The target was a bacterial protein annotated as Pyrrolo-quinoline quinone, or possibly one domain of it.

Target sequence: MPRPKRTATSLPQRAEREPTATMNTTPPKPMQISDLIFIGIKGSVIALSRATGEQVWVTHLKGWDFVNLEVHDNKLYAMCHGEIFCLDPLTGDGLWHNPLRGFGTGLATLALAGAAPSGNAPALAEERHRAARAAASAA

Starting minibinder sequence: QPSYLLLLERYRKGDYIYWLYLLYDKNGNLKYRVMYPVYENDDIIDYAREDYDSLEEAEKAFEEKIREA

The two are predicted to dock like this:
């Protein structure tokens, strides 16, 4: 039996328009960094509201690689694709960027003076997964 | 004044998504932002950020993006 054609069979996508602000409210309280969750995933950093889980902002860094991040002293530091990015945690805007030319694109760890050490378990798991794929391809 | 960002409106139709924000930057400047993914070969490679000084300008740009989706 030939393979079926690749067509979407789910319900048709509908346009969704979701206004959220109203003119009748007092000014919103400024959001603090402690109100957010930061996720490094597939070359991007996403900030979600802790209270609602809604996405507040997203910033693409580079590629589709694992993102190792630390938040300290009102800065977000992200390692991605062998480069380091510093973002404003409240807006996701870039504050500075260093491509670290000449050091390759492998996984890296961060250490910040005065910060608690972050866990490296996700980075180590990704490194093992990448190594397993490379070994399989070489065989 | 601390930065902050407030979502005013979101439009989504399939893979097309546009955000409209009110934000105060680190210097306390009020901006209105239209944000959307930038694609290359069906992959997201960036999120464009177009900032305007007025809501009217940002809404006009937002509506234009939606019309093109």
């Amino acid at each position: 039996m030939p393979r079926p054609k690749r067509t979407a069979t789910s319900l048709p996508q509908r346009a969704e328009r979701e206004p959220t602000a109203t003119m009748n409210t007092t000014p919103p309280k400024p959001m603090q960094i402690s109100d957010l969750i930061f996720i490094g995933i597939k070359g991007s950093v996403i900030a979600l509201s802790r209270a609602t889980g809604e996405q507040v902002w997203v910033t693409h860094l580079k590629g589709w690689d694992f993102v190792n991040l630390e938040v300290h002293d009102n800065k977000l530091y992200a390692m991605c694709h062998g480069e380091i990015f510093c973002l404003d945690p409240l807006t996701g805007d870039g504050l500075w960027h260093n491509p670290l030319r000449g050091f390759g694109t492998g996984l890296a760890t961060l250490a910040l003076a005065g910060a608690a050490p972050s866990g490296n378990a996700p980075a180590l798991a990704e490194e093992r997964h990448r190594a397993a794929r490379a070994a399989a391809s070489a065989a | 004044q601390p930065s902050y960002l407030l979502l005013l409106e979101r439009y989504r139709k399939g893979d097309y998504i546009y955000w409209l924000y009110l934000l105060y930057d680190k210097n306390g400047n009020l901006k209105y932002r239209v944000m959307y993914p930038v694609y290359e070969n069906d992959d997201i490679i960036d999120y464009a950020r177009e900032d305007y000084d007025s809501l009217e300008e940002a809404e006009k740009a937002f509506e234009e993006k939606i019309r093109e989706a």

All structures and binding outcomes described here were computational predictions, and none was measured.

The first design combined L8D, Y47H and E63D. In the binder's first strand, Leu8 had made backbone hydrogen bonds with the target's Thr20. Tyr47, in the fourth strand, had rested against the target's Val58 and His60, and Glu63, in the helix, had formed a salt bridge with its Arg17. The design ranked lower than its parent, the starting binder, and could not be placed reliably. Aspartate is a poor strand former, which may have contributed.

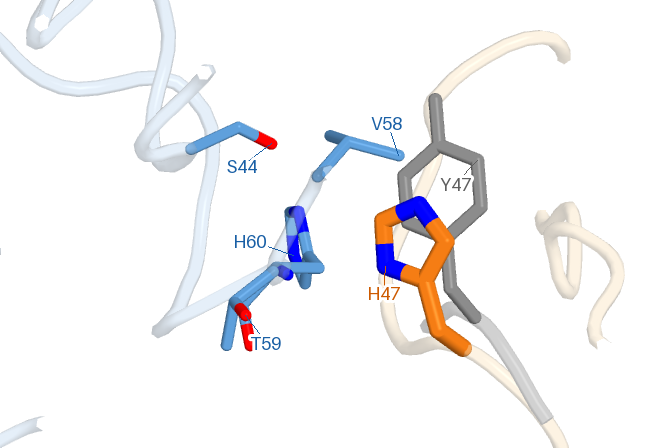
Y47H near the target's Val58, Thr59 and His60, with the old side chain gray, the new one orange and target residues blue. These views use one predicted model apiece and draw its polar contacts as dashes; the text follows the consensus of the predictions, so the two can differ.

The starting binder next received L6F and D43L, at positions that had touched the target's Pro28 and Trp64, respectively. The result was a poorer predicted binder, with no dependable binding mode. Both new side chains could in principle suit such ring-shaped neighbors, so the contacts did not explain the loss.

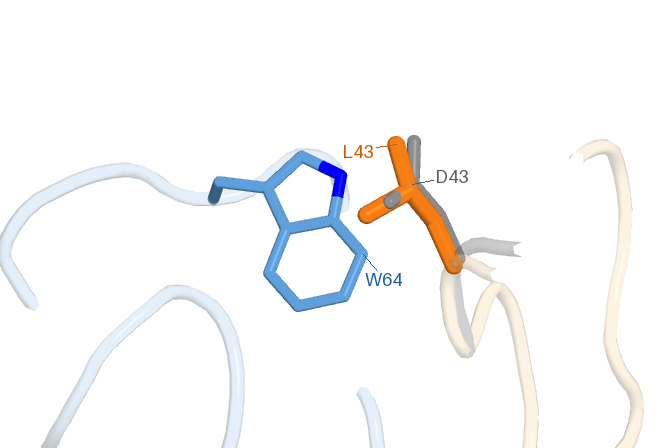
D43L beside the target's Trp64.

L5R, L7R and G14N changed the first strand and the following loop. Leu5 had lain against the target's Val56, Leu7 had hydrogen-bonded through its backbone to Thr20, and Gly14 had grazed Gln13. The substitutions were predicted to impair binding, and the complex was uncertain. Charged arginines were probably poor replacements for leucines near a nonpolar patch.

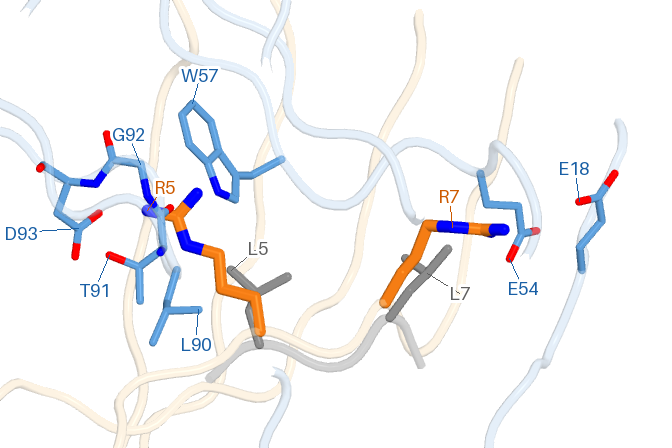
L7R and L5R with the target's Glu18, Glu54, Trp57 and Leu90.

L8K and R10Q altered binder residues that had paired, backbone to backbone, with the target's Thr20 and Glu18, respectively; Arg10 had also formed a salt bridge with Glu18. This design ranked lower and yielded no trustworthy complex. Glutamine can hydrogen-bond but carries no charge, so losing the attraction to Glu18 was one possible cause.

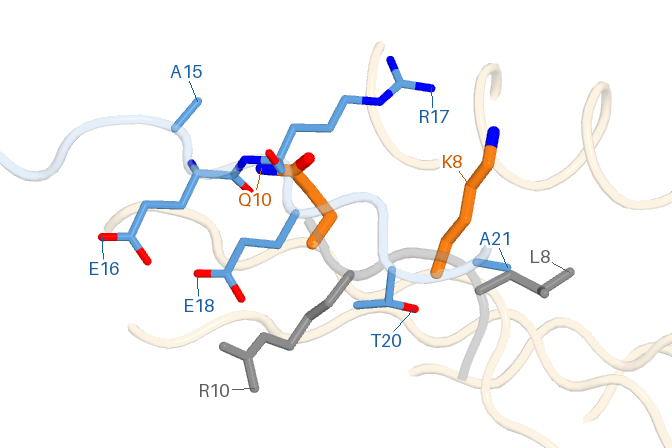
L8K and R10Q alongside the target's Arg17, Glu18 and Thr20.

W19S was paired with R49W. Trp19, in the binder's second strand, had only brushed the target's Gln55 and Val58. Arg49, in the fourth, had hydrogen-bonded to Thr59 and the Val58 backbone and formed a salt bridge with Asp93. The pair was predicted to diminish binding, leaving the placement unresolved. Tryptophan could hardly reproduce arginine's polar network, and serine removed a large surface from the sheet.

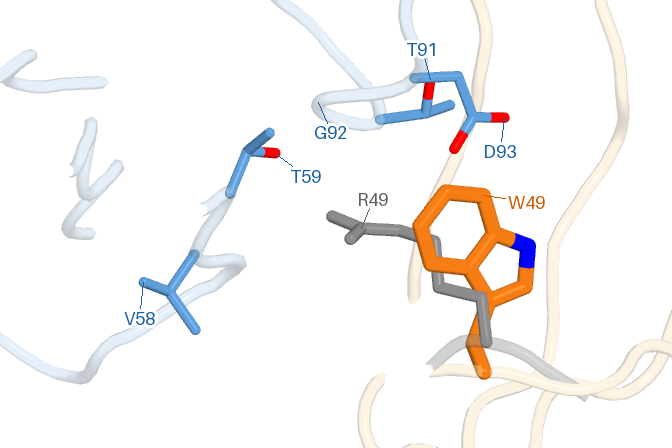
R49W near the target's Val58, Thr59 and Asp93.

M35L and A61V followed. Met35, in the binder's third strand, had made marginal contact with the target's Val58, while Ala61, in the helix, had no consistent partner on the target. The design was a far better predicted binder and became the parent. The binder shifted, placing Leu35 against the target's Trp57, while Val61 stayed out of the interface. Its Leu5 now touched and formed backbone hydrogen bonds with the target's Met31, and its Trp19 bonded to the Gln55 backbone; contacts with the target's Trp64 and His60 were lost. A compact leucine may have seated the sheet better, although an indirect effect of Val61 could not be excluded.

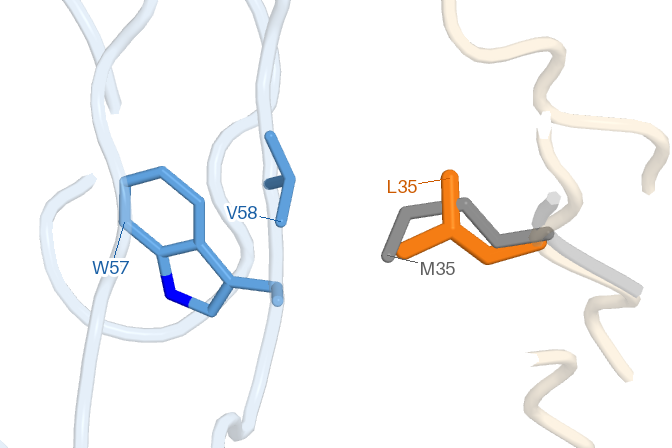
M35L beside the target's Trp57 and Val58.

This parent was given L7I, E9A and L22M. Of the binder residues replaced, only Glu9 had engaged the target consistently, lying against Arg17 and forming a salt bridge with it. The design ranked far lower. In a shifted complex, Ile7 met the target's Met31, Ala9 its Met23 and Tyr11 its Pro19, while Met22 had no regular partner. The binder's Glu63 also lost its salt bridge to Arg17, suggesting that the new nonpolar contacts compensated poorly for the old arrangement.

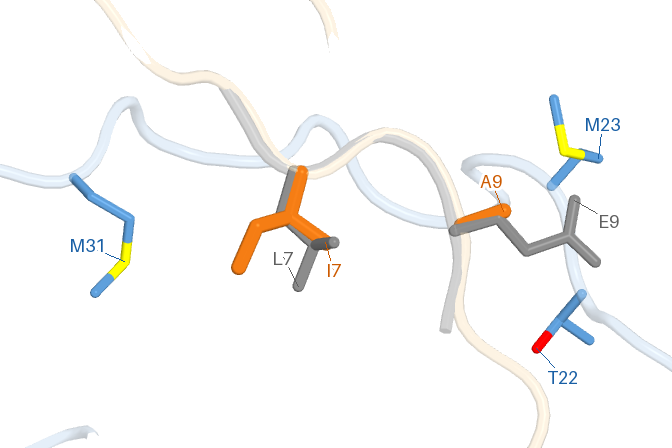
E9A and L7I with the target's Thr22, Met23 and Met31.

E9A and L22M were then tested without L7I, again replacing the glutamate paired with the target's Arg17 and a second-strand leucine outside the interface. They were predicted to impair binding severely. The binder sat differently, with neither new residue in lasting contact. The pair was thus sufficient for a large loss, whether through removing Glu9 or through disturbing the binder's own packing at position 22.

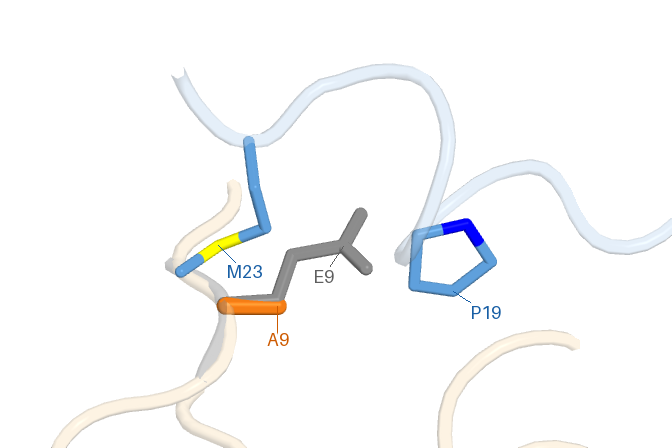
E9A with the target's Pro19 and Met23.

Another design carried L6F, R33W and A69Q. The binder's Leu6 had touched the target's Lys29, third-strand Arg33 had formed a salt bridge with Asp93, and terminal Ala69 had no settled contact. It was a much poorer predicted binder, without a credible placement. Tryptophan could not supply the charge that complemented Asp93, but L6F had now appeared in two unfavorable designs and was also suspect.

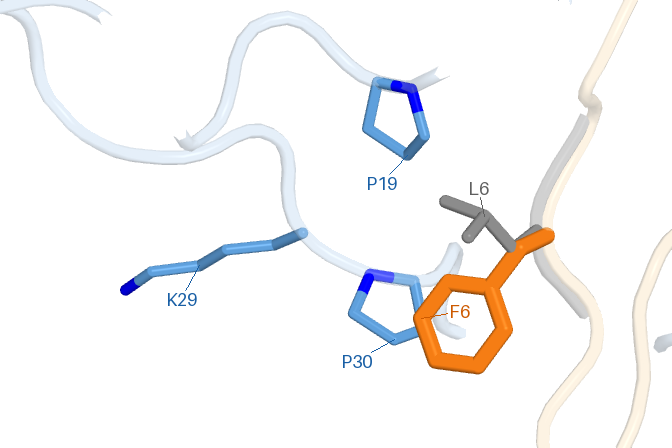
L6F near the target's Pro19, Lys29 and Pro30.

E63L and A69V replaced the helix glutamate paired with the target's Arg17 and the binder's uninvolved last residue. Predicted binding was essentially unchanged, and the parent was retained. Neither new residue engaged the target, and a shift also broke the salt bridge from the binder's Glu9 to Arg17. These ion pairs therefore appeared dispensable here, so their loss alone was an unlikely explanation for the E9A results.

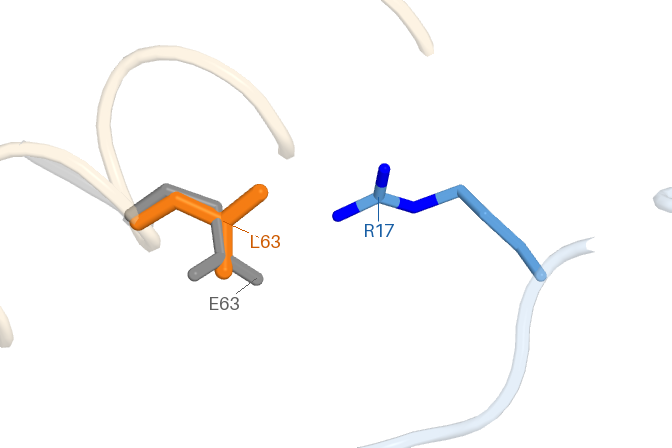
E63L beside the target's Arg17.

L5F and L35Y introduced aromatic rings. The binder's Leu5 had paired with the backbone of the target's Met31 and nestled against Met31 and Leu90, while Leu35 had leaned on Trp57. The design ranked far lower, and its binding mode was indeterminate. One or both sites may have been too tight for a bulky, rigid ring.

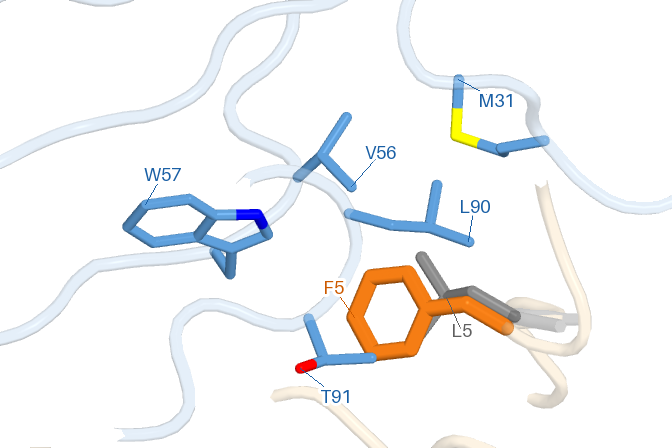
L5F among the target's Met31, Val56, Trp57 and Leu90.

S3P, L7I and R67K were tried together. Ser3, in the binder's opening loop, had skimmed the target's Leu90, and neither Leu7 nor the helix residue Arg67 had made persistent contact. The combination was predicted to boost binding and became the parent. After a shift, Pro3 lay against the target's Leu90 and Ile7 against Val56, while Lys67 remained uninvolved. The binder's Leu5 exchanged its packing against Met31 for Val56 but kept the backbone bonding. Proline's nonpolar ring and isoleucine's preference for strands plausibly suited this patch, though no substitution was isolated.

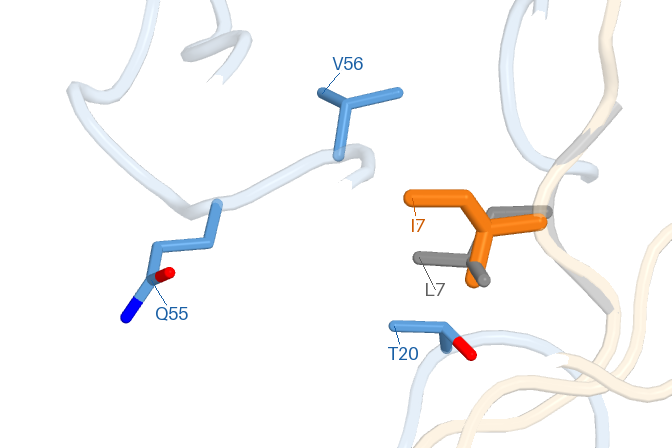
L7I with the target's Thr20, Gln55 and Val56.

The next substitutions were L5M, I66D and E68D. The binder's Leu5 had bonded to the target's Met31 backbone and touched Val56 and Leu90. In the helix, Ile66 had barely reached the target's Arg17, and Glu68 had no regular partner. Predicted binding was greatly diminished, with no reliable complex. Flexible methionine may have fitted less well than leucine, or the aspartates may have destabilized the helix.

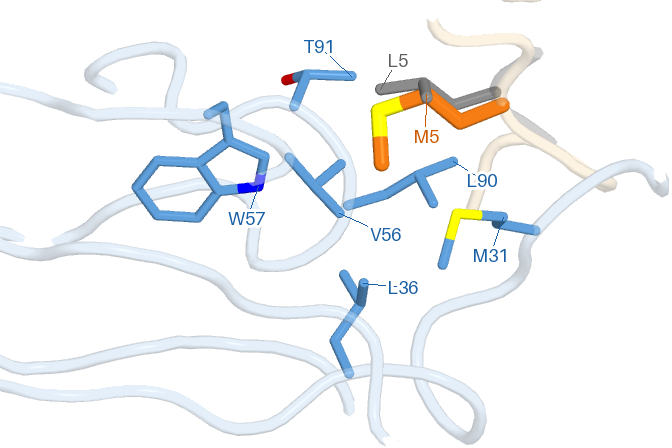
L5M among the target's Met31, Val56 and Leu90.

I7M and R49H replaced the isoleucine adjoining the target's Val56 and an extensively connected arginine. The binder's Arg49 had hydrogen-bonded to the target's Thr59 and the backbones of Val58 and Thr91, lain against Gly92 and paired with Asp93. The design was a far poorer predicted binder and could not be positioned with confidence. Histidine, shorter and mostly neutral, probably could not sustain that network, although Met7 may have contributed.

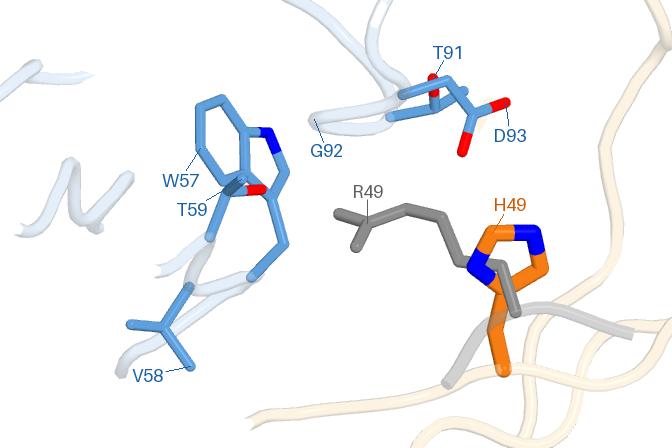
R49H with the target's Val58, Thr59, Thr91 and Asp93.

Y16R and E59Q altered the binder's second strand and helix, at positions that had no sustained contact with the target. The design ranked higher and became the parent. Neither Arg16 nor Gln59 engaged the target, so the contacts did not account for the gain. The more positive net charge, or an effect on the binder's fold, might have been responsible.

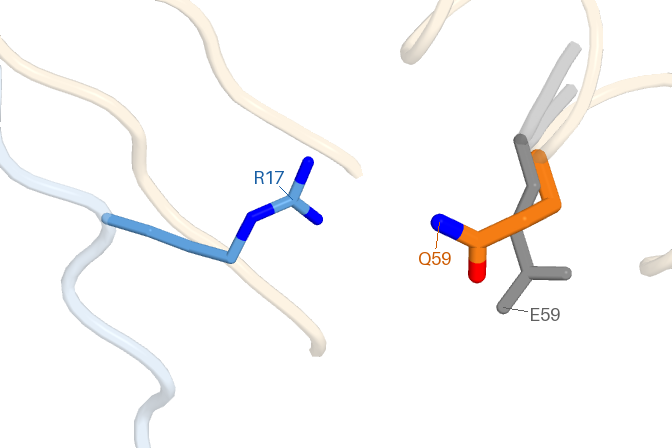
E59Q and the target's Arg17.

R12P, R33E and L35F were then introduced. The binder's Arg12 had formed salt bridges with the target's Glu18 and Glu54, Arg33 had paired with Asp93, and Leu35 had touched Trp57. The substitutions were predicted to impair binding greatly, and no convincing complex emerged. Each was a plausible cause: proline removed a charge and a backbone hydrogen-bond donor, glutamate would repel Asp93, and phenylalanine might crowd Trp57.

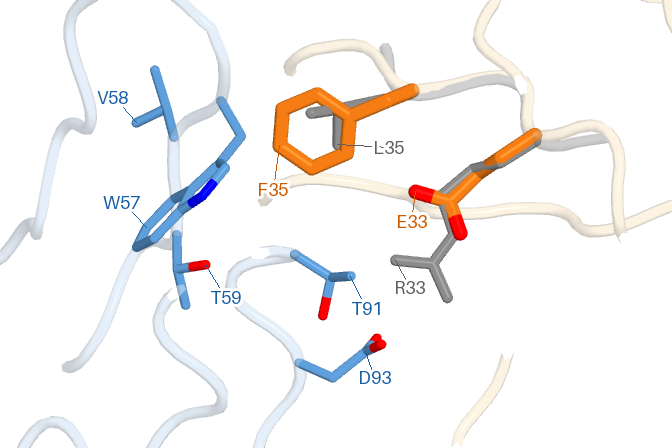
L35F and R33E near the target's Trp57 and Asp93.

L8R was combined with Y47F. The binder's Leu8 had by then no stable contact with the target, whereas Tyr47 had rested on its Val58. This design ranked far lower. Arg8 made backbone hydrogen bonds with the target's Thr20, and Phe47 still touched Val58, but the binder's Leu5 and Trp19 lost, respectively, their packing and hydrogen bond with the target's Val56. Pairing with Thr20 may have come at the expense of a more valuable site.

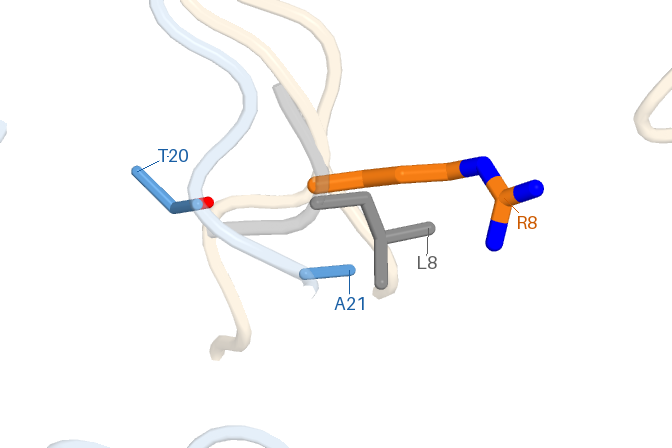
L8R beside the target's Thr20 and Ala21.

E9S, I17V and R33K each shortened a binder side chain. Glu9 had paired with the target's Arg17, Ile17 had lightly touched Gln55, and Arg33 had formed its salt bridge with Asp93. The result was a much poorer predicted binder of uncertain placement. Lysine retained the charge but perhaps lacked arginine's reach and hydrogen-bonding geometry; the other substitutions could equally have mattered.

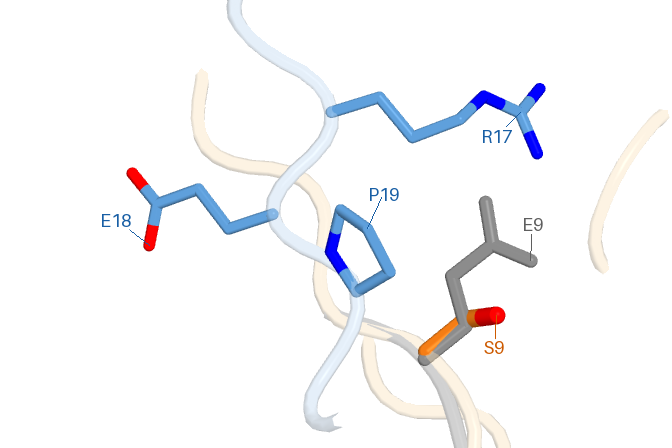
E9S near the target's Arg17, Glu18 and Pro19.

W19L was tested with I45Q. The binder's Trp19 had covered the target's Gln55 and Val56 and hydrogen-bonded to their backbones, while fourth-strand Ile45 had only grazed His60. The pair was predicted to diminish binding sharply. Leu19 still touched Val56, Gln45 remained marginal, and the binder's Ile7 gained contact with the target's Met31, but its Tyr21 lost a hydrogen bond to the Val56 backbone. Leucine lacks tryptophan's broad ring and its NH donor, which likely loosened this site.

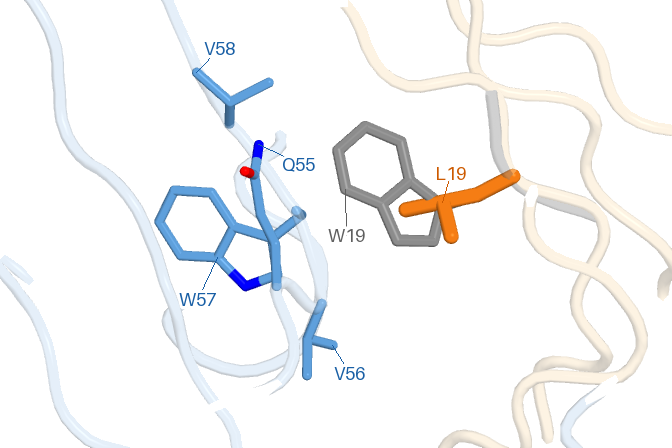
W19L with the target's Gln55, Val56, Trp57 and Val58.

The best design overall carried S3P, L7I, Y16R, M35L, E59Q, A61V and R67K. It ranked far higher than the starting binder, and its interface was predicted with confidence.

Final sequence: QPPYLLILERYRKGDRIYWLYLLYDKNGNLKYRVLYPVYENDDIIDYAREDYDSLEEAQKVFEEKIKEA

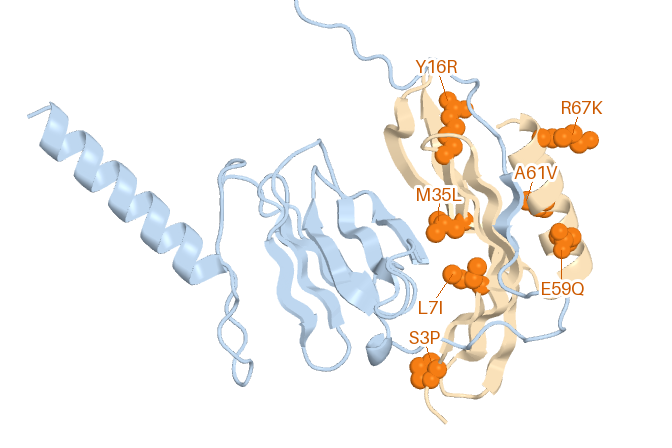
The final complex, with the target pale blue, the binder pale orange and side chains that differ from the start as orange spheres.

Taken together, the predictions favored a binder sheet covering the target's strand around Val56, Trp57 and Val58 and the neighboring loops. Compact nonpolar side chains suited this surface: the binder's Pro3, Leu5 and Ile7 against the target's Leu90 and Val56, Leu35 against Trp57, and Leu6 along Pro28 to Pro30. Hydrogen bonds to the target's backbone came from the binder's Leu5 at Met31 and from the aromatic donors Trp19 and Tyr21 around Gln55 and Val56. Arginines were favored opposite the target's acidic residues, with Arg33 and Arg49 facing Asp93, and Arg10 and Arg12 facing Glu18 and Glu54. Salt bridges to the target's Arg17 appeared less important, although every design that replaced the binder's Glu9 ranked far lower.

The predictions argued against aromatic rings at binder positions 5, 6 and 35, charged residues at position 8, a smaller side chain at position 19, and replacement of the interface arginines. Because every design changed several residues at once, these preferences remained inferences from combinations.